# Editing a minibinder against a Corynebacterium DUF559 domain-containing protein

Target sequence: MRRAPLESWARAQILTADLPEITSVEPQVPVLGGSRRVDLMVNGFLVVETDGELKYDGSTGVAPTEQMRRDRERDRELSNAGIPRMHVTYGDLANVVKGESRFIRMLRETLQAHARRAA

Starting binder: MEERYKKLLIKLLNEGKKVSDAEIKEIFDFIEENPEIAFIILLEILKEGRINFNKEDRFMAKSLFGYIYYQITGDMEKGEEEFKKRLEELQ

Modelled complex:
Amino acid sequence: MRRAPLESWARAQILTADLPEITSVEPQVPVLGGSRRVDLMVNGFLVVETDGELKYDGSTGVAPTEQMRRDRERDRELSNAGIPRMHVTYGDLANVVKGESRFIRMLRETLQAHARRAA
Amino acid sequence: MEERYKKLLIKLLNEGKKVSDAEIKEIFDFIEENPEIAFIILLEILKEGRINFNKEDRFMAKSLFGYIYYQITGDMEKGEEEFKKRLEELQ
Repeated sequence: MRRAPLESWARAQILTADLPEITSVEPQVPVLGGSRRVDLMVNGFLVVETDGELKYDGSTGVAPTEQMRRDRERDRELSNAGIPRMHVTYGDLANVVKGESRFIRMLRETLQAHARRAA
Repeated sequence: MEERYKKLLIKLLNEGKKVSDAEIKEIFDFIEENPEIAFIILLEILKEGRINFNKEDRFMAKSLFGYIYYQITGDMEKGEEEFKKRLEELQ
């Protein structure tokens, strides 16, 4: 059985971090009227995409150049729809400083930036 | 395979910024194929005290515990409760 390891690890890190800025984390959320599904949605609006560099080595069963094209097209669709998103790598999840990963630091800063804009 | 996984997992827990993407993939491939064994080995590492709890390692250990527990049970939230229980047993 194949799982989406970066997505699940990112979700585990969010739960571990227990950030006050986070009110919800939902996996596998349909967007764009159901034509796309995003890895995680935080607070009902922020998409978190777990994009491991290794998916471009052919391990997904899709040629690396085609996978890159599909990822760019998906990213363009989300951007054109005005859906805020961040991309997360293995390194973001593995790099821990002062009790939080680079991923968690980026997530907190992104949520804080969006909160300031809404205020 | 178990010895390689244990070595890489210790490296991830202690020196995460020095672990390559390929090494991280090896760890997670092992977990996907052998989640129960991967869980037992993590607990062994924690009991043996072979990781540095003084700084960031608790975050990494806790989040990986939650991830592996989820792979076994389907319940990530109970993983945090289980980690707290197992950590208390180590003290």

All structures, and every gain, loss or tie in binding, are computed estimates rather than measurements.

## Candidate 1

The binder's Phe28 rests on target Pro5 and Trp9, Glu56 on target Val96 through Lys98, Lys62 on target Thr16, and Met76 on target Ser8, Arg11, Ala12 and Leu15. After Phe28Tyr, Glu56Arg, Lys62Tyr and Met76Leu, does it bind more or less avidly?

Far less avidly, the prediction says. No reliable bound arrangement emerges, so the cause is uncertain, though Arg56 would put a positive charge near the target's Lys98.

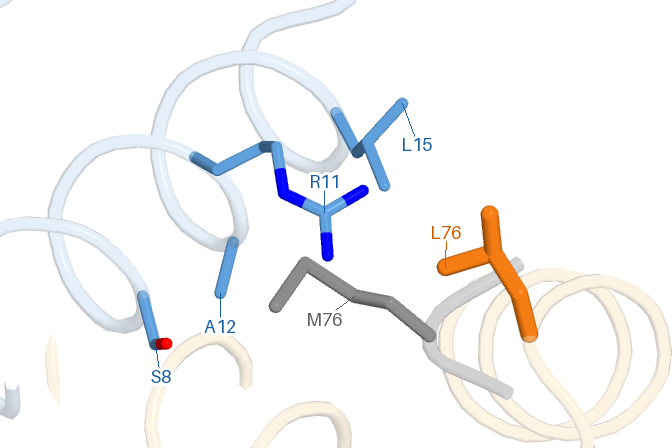
Met76Leu, laid onto the earlier design's pose, beside target Ser8, Arg11, Ala12 and Leu15, with the old side chain gray, the new one orange and the target's residues blue. In every panel, a dashed line is a polar contact in that particular model; the description keeps to bonds found in a majority of the models.

## Candidate 2

Phe28 touches target Pro5 and Trp9, and Tyr70 touches target Ser8. True or false: Phe28Leu with Tyr70Glu would cost the binder some binding.

False; predicted binding is retained, and the starting design stays. Leu28 adds target Leu6 and Tyr90 to its neighbors, and Glu70 forms a salt bridge with target Arg11. Met76 leaves target Ser8, so gains and losses may cancel.

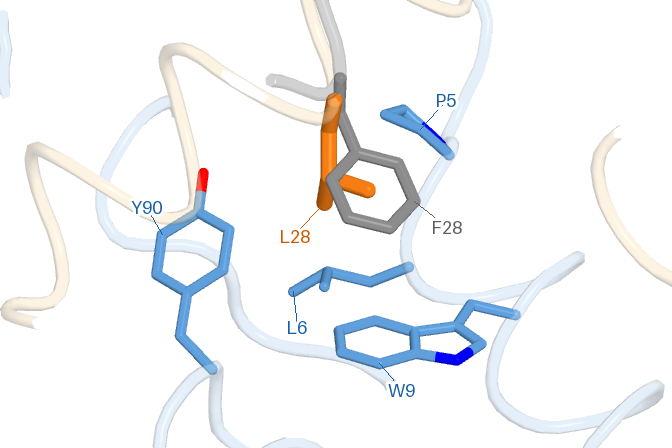
Phe28Leu with target Pro5, Leu6, Trp9 and Tyr90.

## Candidate 3

In helix 2, Ala22 grazes target Leu54 and Lys25 rests on it; Phe28 meets target Pro5 and Trp9, and Glu32 brushes target Arg3 and Pro5. Is the Ala22Phe, Lys25Asn, Phe28Trp, Glu32Gln version a better binder than the best design so far?

No, it is predicted to be much poorer. The complex cannot be placed with confidence. Two enlarged side chains may crowd this face of the helix.

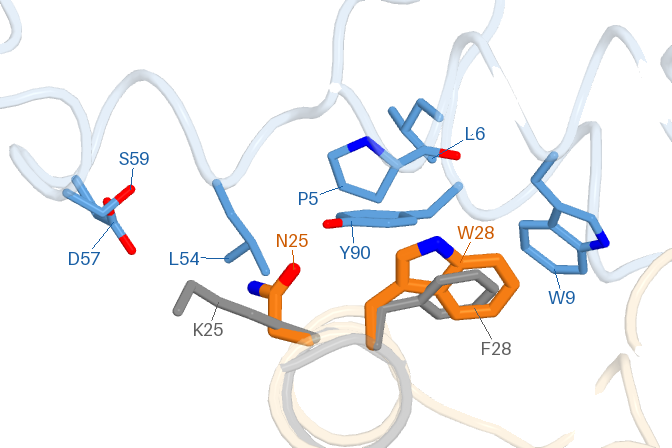
Phe28Trp and Lys25Asn, laid onto the earlier design's pose, near target Pro5, Trp9, Leu54 and Tyr90.

## Candidate 4

Phe28 lies against target Pro5 and Trp9, while Gly66, in helix 4, hardly reaches target Ala12. After Phe28Leu and Gly66Leu, is binding more or less avid?

More avid, the calculation suggests, and both edits are carried forward. Leu28 sits against target Trp9 and Tyr90. Leu66 reaches target Leu15, as does the binder's Glu80, and Ser63 gains a hydrogen bond to target Trp9. Replacing glycine plausibly adds nonpolar contact and steadies the helix, though neither edit is tested alone.

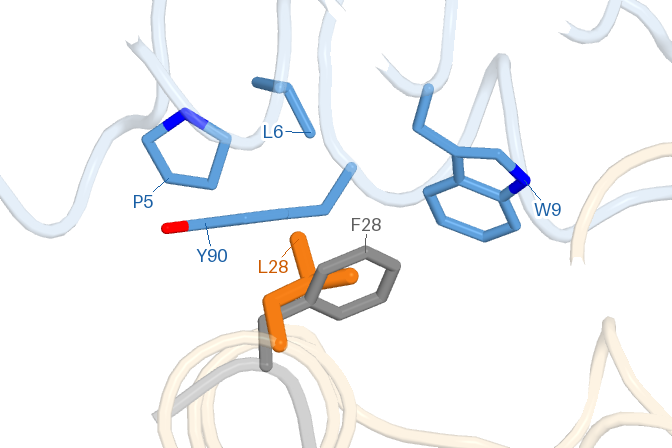
Phe28Leu with target Pro5, Leu6, Trp9 and Tyr90.

## Candidate 5

Leu28 now contacts target Trp9 and Tyr90, Glu56 target Lys98, and Leu66 target Leu15, which Glu77 just brushes. True or false: Leu28Phe, Glu56Gln, Leu66Pro and Glu77Gln would cost some binding.

True; much of the predicted binding is lost. Phe28 and Gln56 keep the same partners, but Pro66 loses target Leu15, Gln77 has no lasting contact, and Leu12 leaves target Trp9 and Ala94. Proline, which disrupts helices, is a likely suspect.

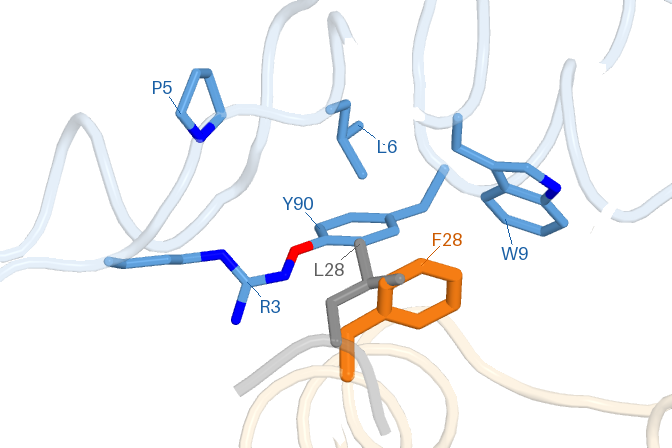
Leu28Phe with target Pro5, Leu6, Trp9 and Tyr90.

## Candidate 6

Glu32 touches target Pro5. Phe59, in helix 4, nestles among target Gln13, Thr16, Ala17, Val96, Gly99, Glu100, Ser101 and Ile104. Does the Glu32Trp, Phe59Asp version outdo the best design so far?

No, its modelled binding is far poorer. Trp32 lies along target Met1 through Arg3, while Asp59 keeps only target Thr16. A short, charged side chain probably cannot fill a pocket suited to an aromatic ring.

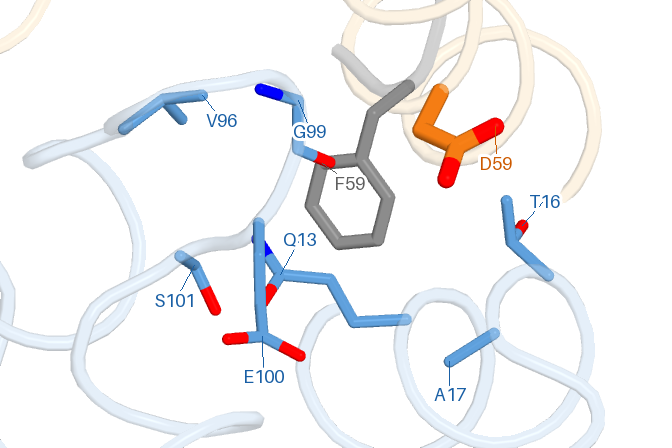
Phe59Asp with target Gln13, Thr16, Ala17, Val96 and Gly99.

## Candidate 7

Asp21 touches target Tyr90, close to the like-charged target Glu53. Leu28 meets target Trp9 and Tyr90, Glu56 target Lys98, and Lys62 target Thr16. After Asp21Leu, Leu28Ser, Glu56Arg and Lys62Tyr, is binding more or less avid?

Much less avid, by prediction. Leu21 and Tyr62 keep their packing partners, but Ser28 loses target Trp9 and Arg56 loses target Lys98. These losses may outweigh any relief of repulsion at position 21.

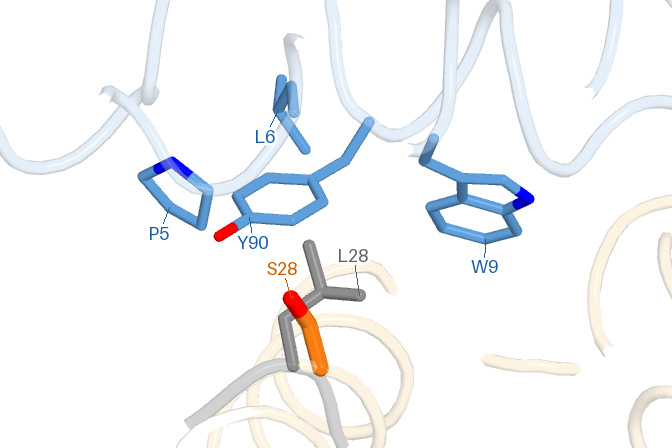
Leu28Ser with target Pro5, Leu6, Trp9 and Tyr90.

## Candidate 8

Leu28 rests on target Trp9 and Tyr90, Phe59 fills its pocket, Ser63 hydrogen-bonds to target Trp9 beside Gln13, and Leu66 meets target Leu15. True or false: Leu28Met, Phe59Ala, Ser63Phe and Leu66Ile would weaken binding.

True; the computed loss is large, and no trustworthy complex appears. Alanine probably leaves the pocket empty, and a ring at 63 may not fit.

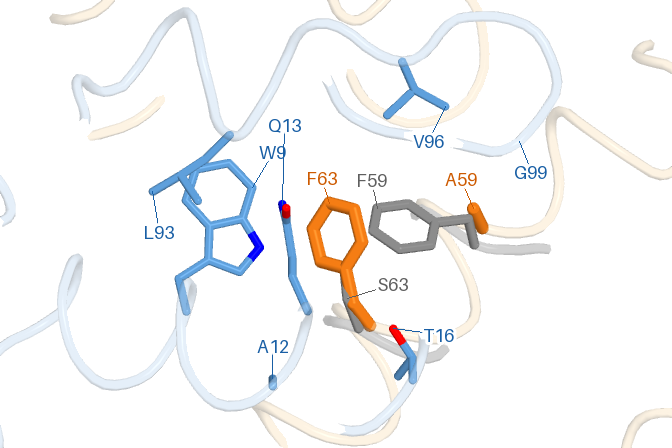
Phe59Ala and Ser63Phe with target Trp9, Gln13, Thr16 and Val96.

## Candidate 9

The binder's loop residue Lys17 skims target Ala94 and Asn95, Glu32 touches target Pro5, Phe59 occupies its pocket, and Met60 covers target Trp9 and Ala94. Is the Lys17Pro, Glu32Tyr, Phe59Ile, Met60Gly version a better binder?

No, it is expected to be far poorer. Pro17 meets target Asn95, Tyr32 meets target Arg2, and Ile59 retains much of the pocket. Gly60, however, only grazes target Val96, and the binder's packing on target Leu15 disappears. A gap beside target Trp9 and a looser helix could both contribute.

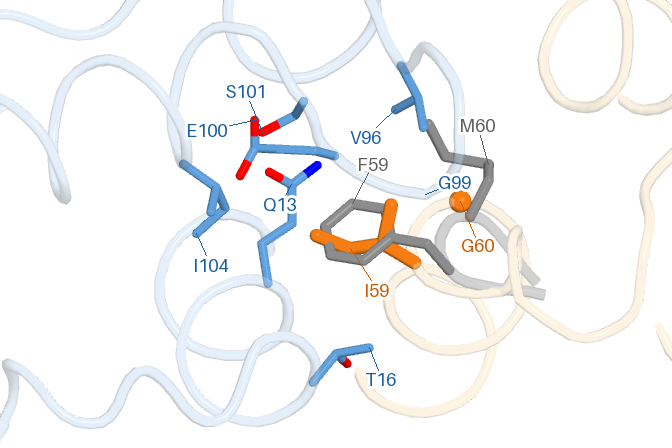
Phe59Ile and Met60Gly with target Gln13, Thr16, Val96 and Ile104.

## Candidate 10

Phe59 reaches from target Gln13 to Val96 and Ile104, and Met76, in helix 5, lies on target Arg11, Ala12 and Leu15. After Phe59His and Met76Leu, is binding more or less avid?

Far less avid in the model. His59 hydrogen-bonds to target Gln13 but loses target Ala17, Val96 and Ile104, while Leu76 loses target Leu15. A polar bond seems a poor trade for that nonpolar packing.

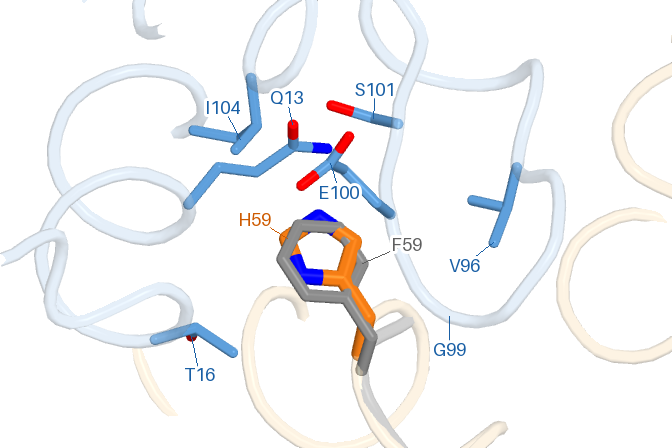
Phe59His with target Gln13, Thr16, Val96, Gly99 and Ile104.

## Candidate 11

In helix 4, Tyr67 covers target Pro5, Ser8 and Trp9, and Tyr70 touches target Ser8. True or false: Tyr67Arg with Tyr70Glu would cost some binding.

False; computed binding holds about level, and candidate 4 remains the best design so far. Arg67 keeps target Ser8 and Trp9, and Glu70 again pairs with target Arg11. Neither tyrosine appears essential.

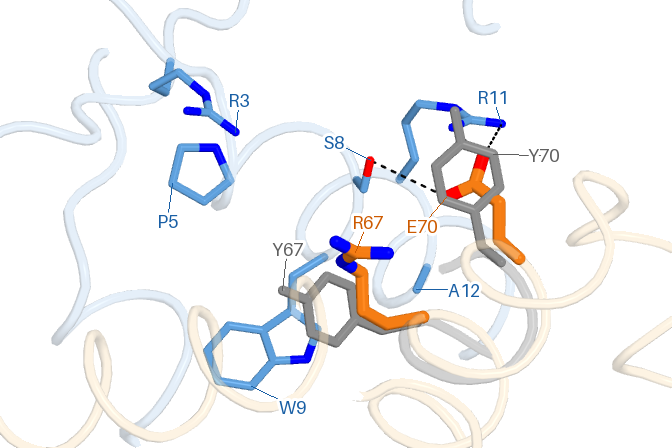
Tyr67Arg and Tyr70Glu with target Pro5, Ser8, Trp9 and Arg11.

## Candidate 12

Gly16 lies just within reach of target Ala94, Lys25 touches target Leu54, Met60 covers target Trp9 and Ala94, and Glu77 brushes target Leu15. Does the Gly16Ser, Lys25Ile, Met60Ile, Glu77Thr version beat the best design so far?

No, it is a poorer binder by prediction. Ser16 hydrogen-bonds to the target's Ala94 backbone, Ile25 shifts to target Tyr90, and Thr77 makes no stable contact. Ile60 trades target Trp9 and Ala94 for Val96, which Phe59 loses. A branched side chain at 60 may disturb that neighboring anchor.

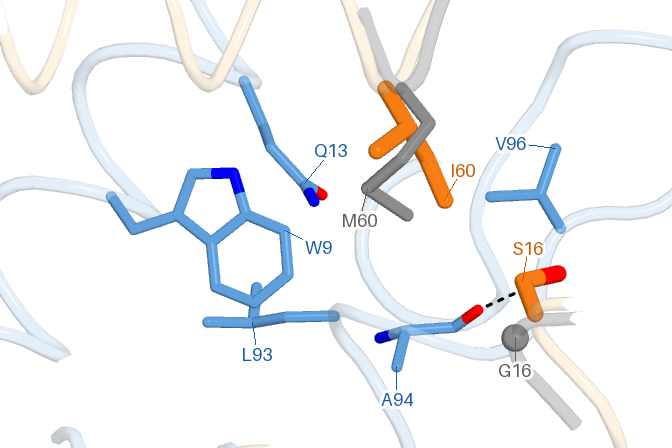
Met60Ile and Gly16Ser with target Trp9, Ala94 and Val96.

## Candidate 13

Along helix 4, Glu56 touches target Lys98, Met60 target Trp9 and Ala94, Tyr67 target Pro5, Ser8 and Trp9, and Tyr70 target Ser8. After Glu56Asp, Met60Gln, Tyr67Ala and Tyr70Glu, is binding more or less avid?

More avid, according to the prediction, and all four edits are carried forward. Asp56 hydrogen-bonds to the target backbone at Lys98 and Gly99. Gln60 still lies against target Trp9 and hydrogen-bonds to it, to target Gln13 and to the target's Leu93 backbone. Ala67 keeps target Ser8 and Trp9, while Glu70 bonds to target Ser8 and Arg11.

Glutamine has roughly methionine's reach but a polar tip, which may suit this spot. The credit belongs to the set, since no edit is isolated.

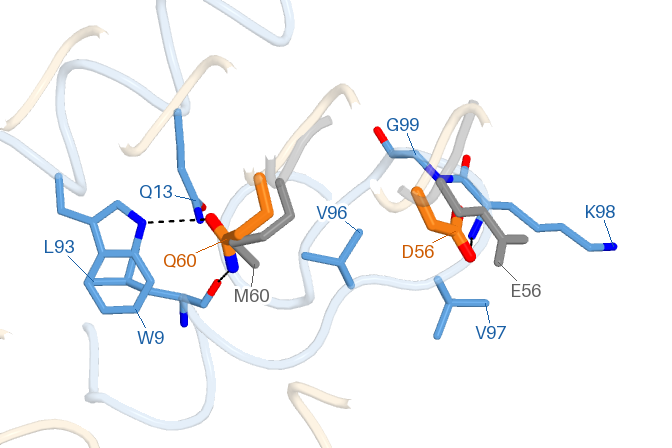
Met60Gln and Glu56Asp with target Trp9, Gln13, Leu93, Lys98 and Gly99.

## Candidate 14

Leu28 now contacts target Leu6, Trp9 and Tyr90. Ser63 sits against target Ala12 and Gln13 and hydrogen-bonds to target Thr16. True or false: Leu28Ser with Ser63Tyr would cost some binding.

True; predicted binding falls. Ser28 merely skims target Pro5 and Leu6. Tyr63 keeps its neighbors without the hydrogen bond, and Phe59 loses target Gln13, Ala17 and Val96. Serine seems too small at 28, and tyrosine may crowd Phe59.

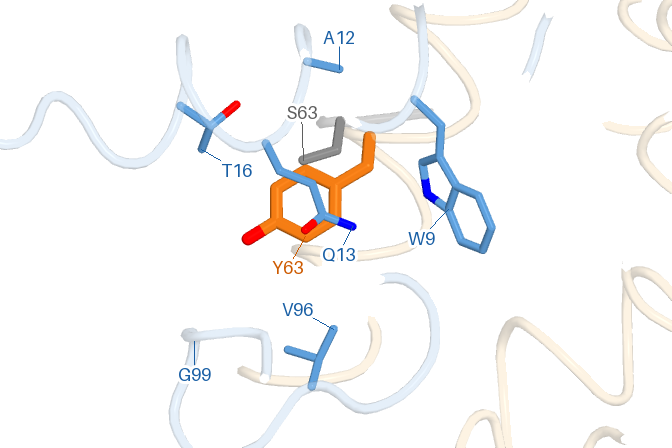
Ser63Tyr with target Ala12, Gln13, Thr16 and Val96.

## Candidate 15

Glu32 touches target Pro5, and Lys55 scarcely meets target Gly99. Is the Glu32Gly, Lys55Ser version a better binder than the best design so far?

No, they are predicted to be on par, so neither edit is kept. Gly32 hydrogen-bonds through its backbone to target Arg2, Ser55 has no persistent contact, and Ser63 loses its bond to target Thr16. Both edited side chains seem peripheral.

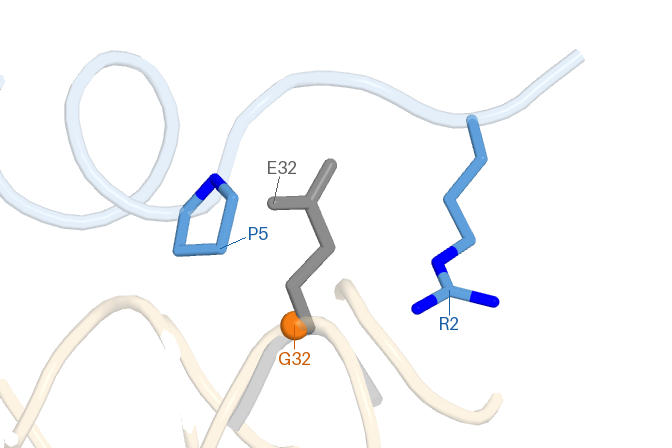
Glu32Gly with target Arg2 and Pro5.

## Candidate 16

Lys17 rests on target Asn95, and Lys55 grazes target Gly99. After Lys17Ser and Lys55Glu, is binding more or less avid?

Apparently neither; modelled binding looks unchanged, and the edits are dropped. Ser17 only brushes target Ala94 and Asn95, while Glu55 settles against target Lys98 and Gly99. A small loss may offset a small gain.

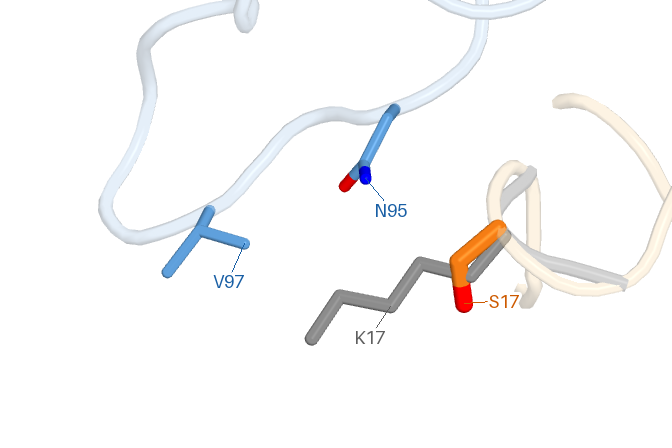
Lys17Ser with target Asn95 and Val97.

## What this target wants from a binder

Candidate 13 is the best overall, with a confidently modelled interface and far better predicted binding than the start. It carries Phe28Leu, Glu56Asp, Met60Gln, Gly66Leu, Tyr67Ala and Tyr70Glu.

Final binder: MEERYKKLLIKLLNEGKKVSDAEIKEILDFIEENPEIAFIILLEILKEGRINFNKDDRFQAKSLFLAIYEQITGDMEKGEEEFKKRLEELQ

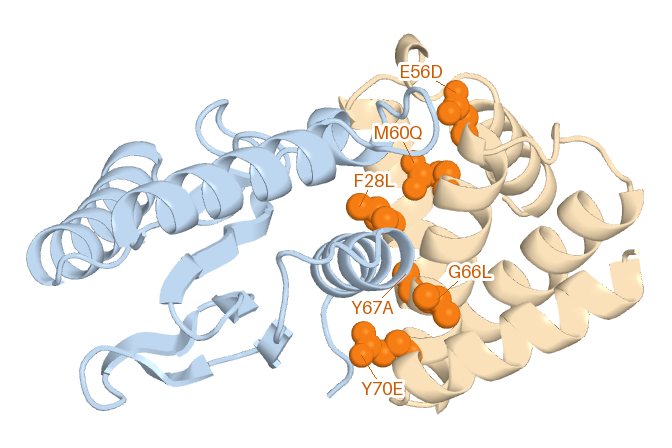
The whole final complex, with the target pale blue, the binder pale orange and side chains that differ from the start as orange spheres.

The predictions favor two main anchors. Phe59 fills the pocket between the target's Gln13 to Ala17 stretch and its Val96 and Ile104. Around target Trp9, the binder gathers nonpolar side chains: Leu12, Ile24, Leu28, Leu64 and Ala67.

They also favor well-placed polar groups: a short acid at 56 for the target's loop backbone, glutamine at 60 for target Trp9 and Gln13, a small serine at 63, and glutamate at 70 for target Arg11, although that salt bridge also appears in candidates that only tie. Leucine at 66 accompanies a gain but makes no notable contact in the final complex. Binder positions 17, 32 and 55 tolerate some change.

The predictions disfavor replacing Phe59, serine at 28, arginine at 56, glycine or isoleucine at 60, rings at 63 and proline within helix 4. Each appears only alongside other edits, so these cautions remain inferences.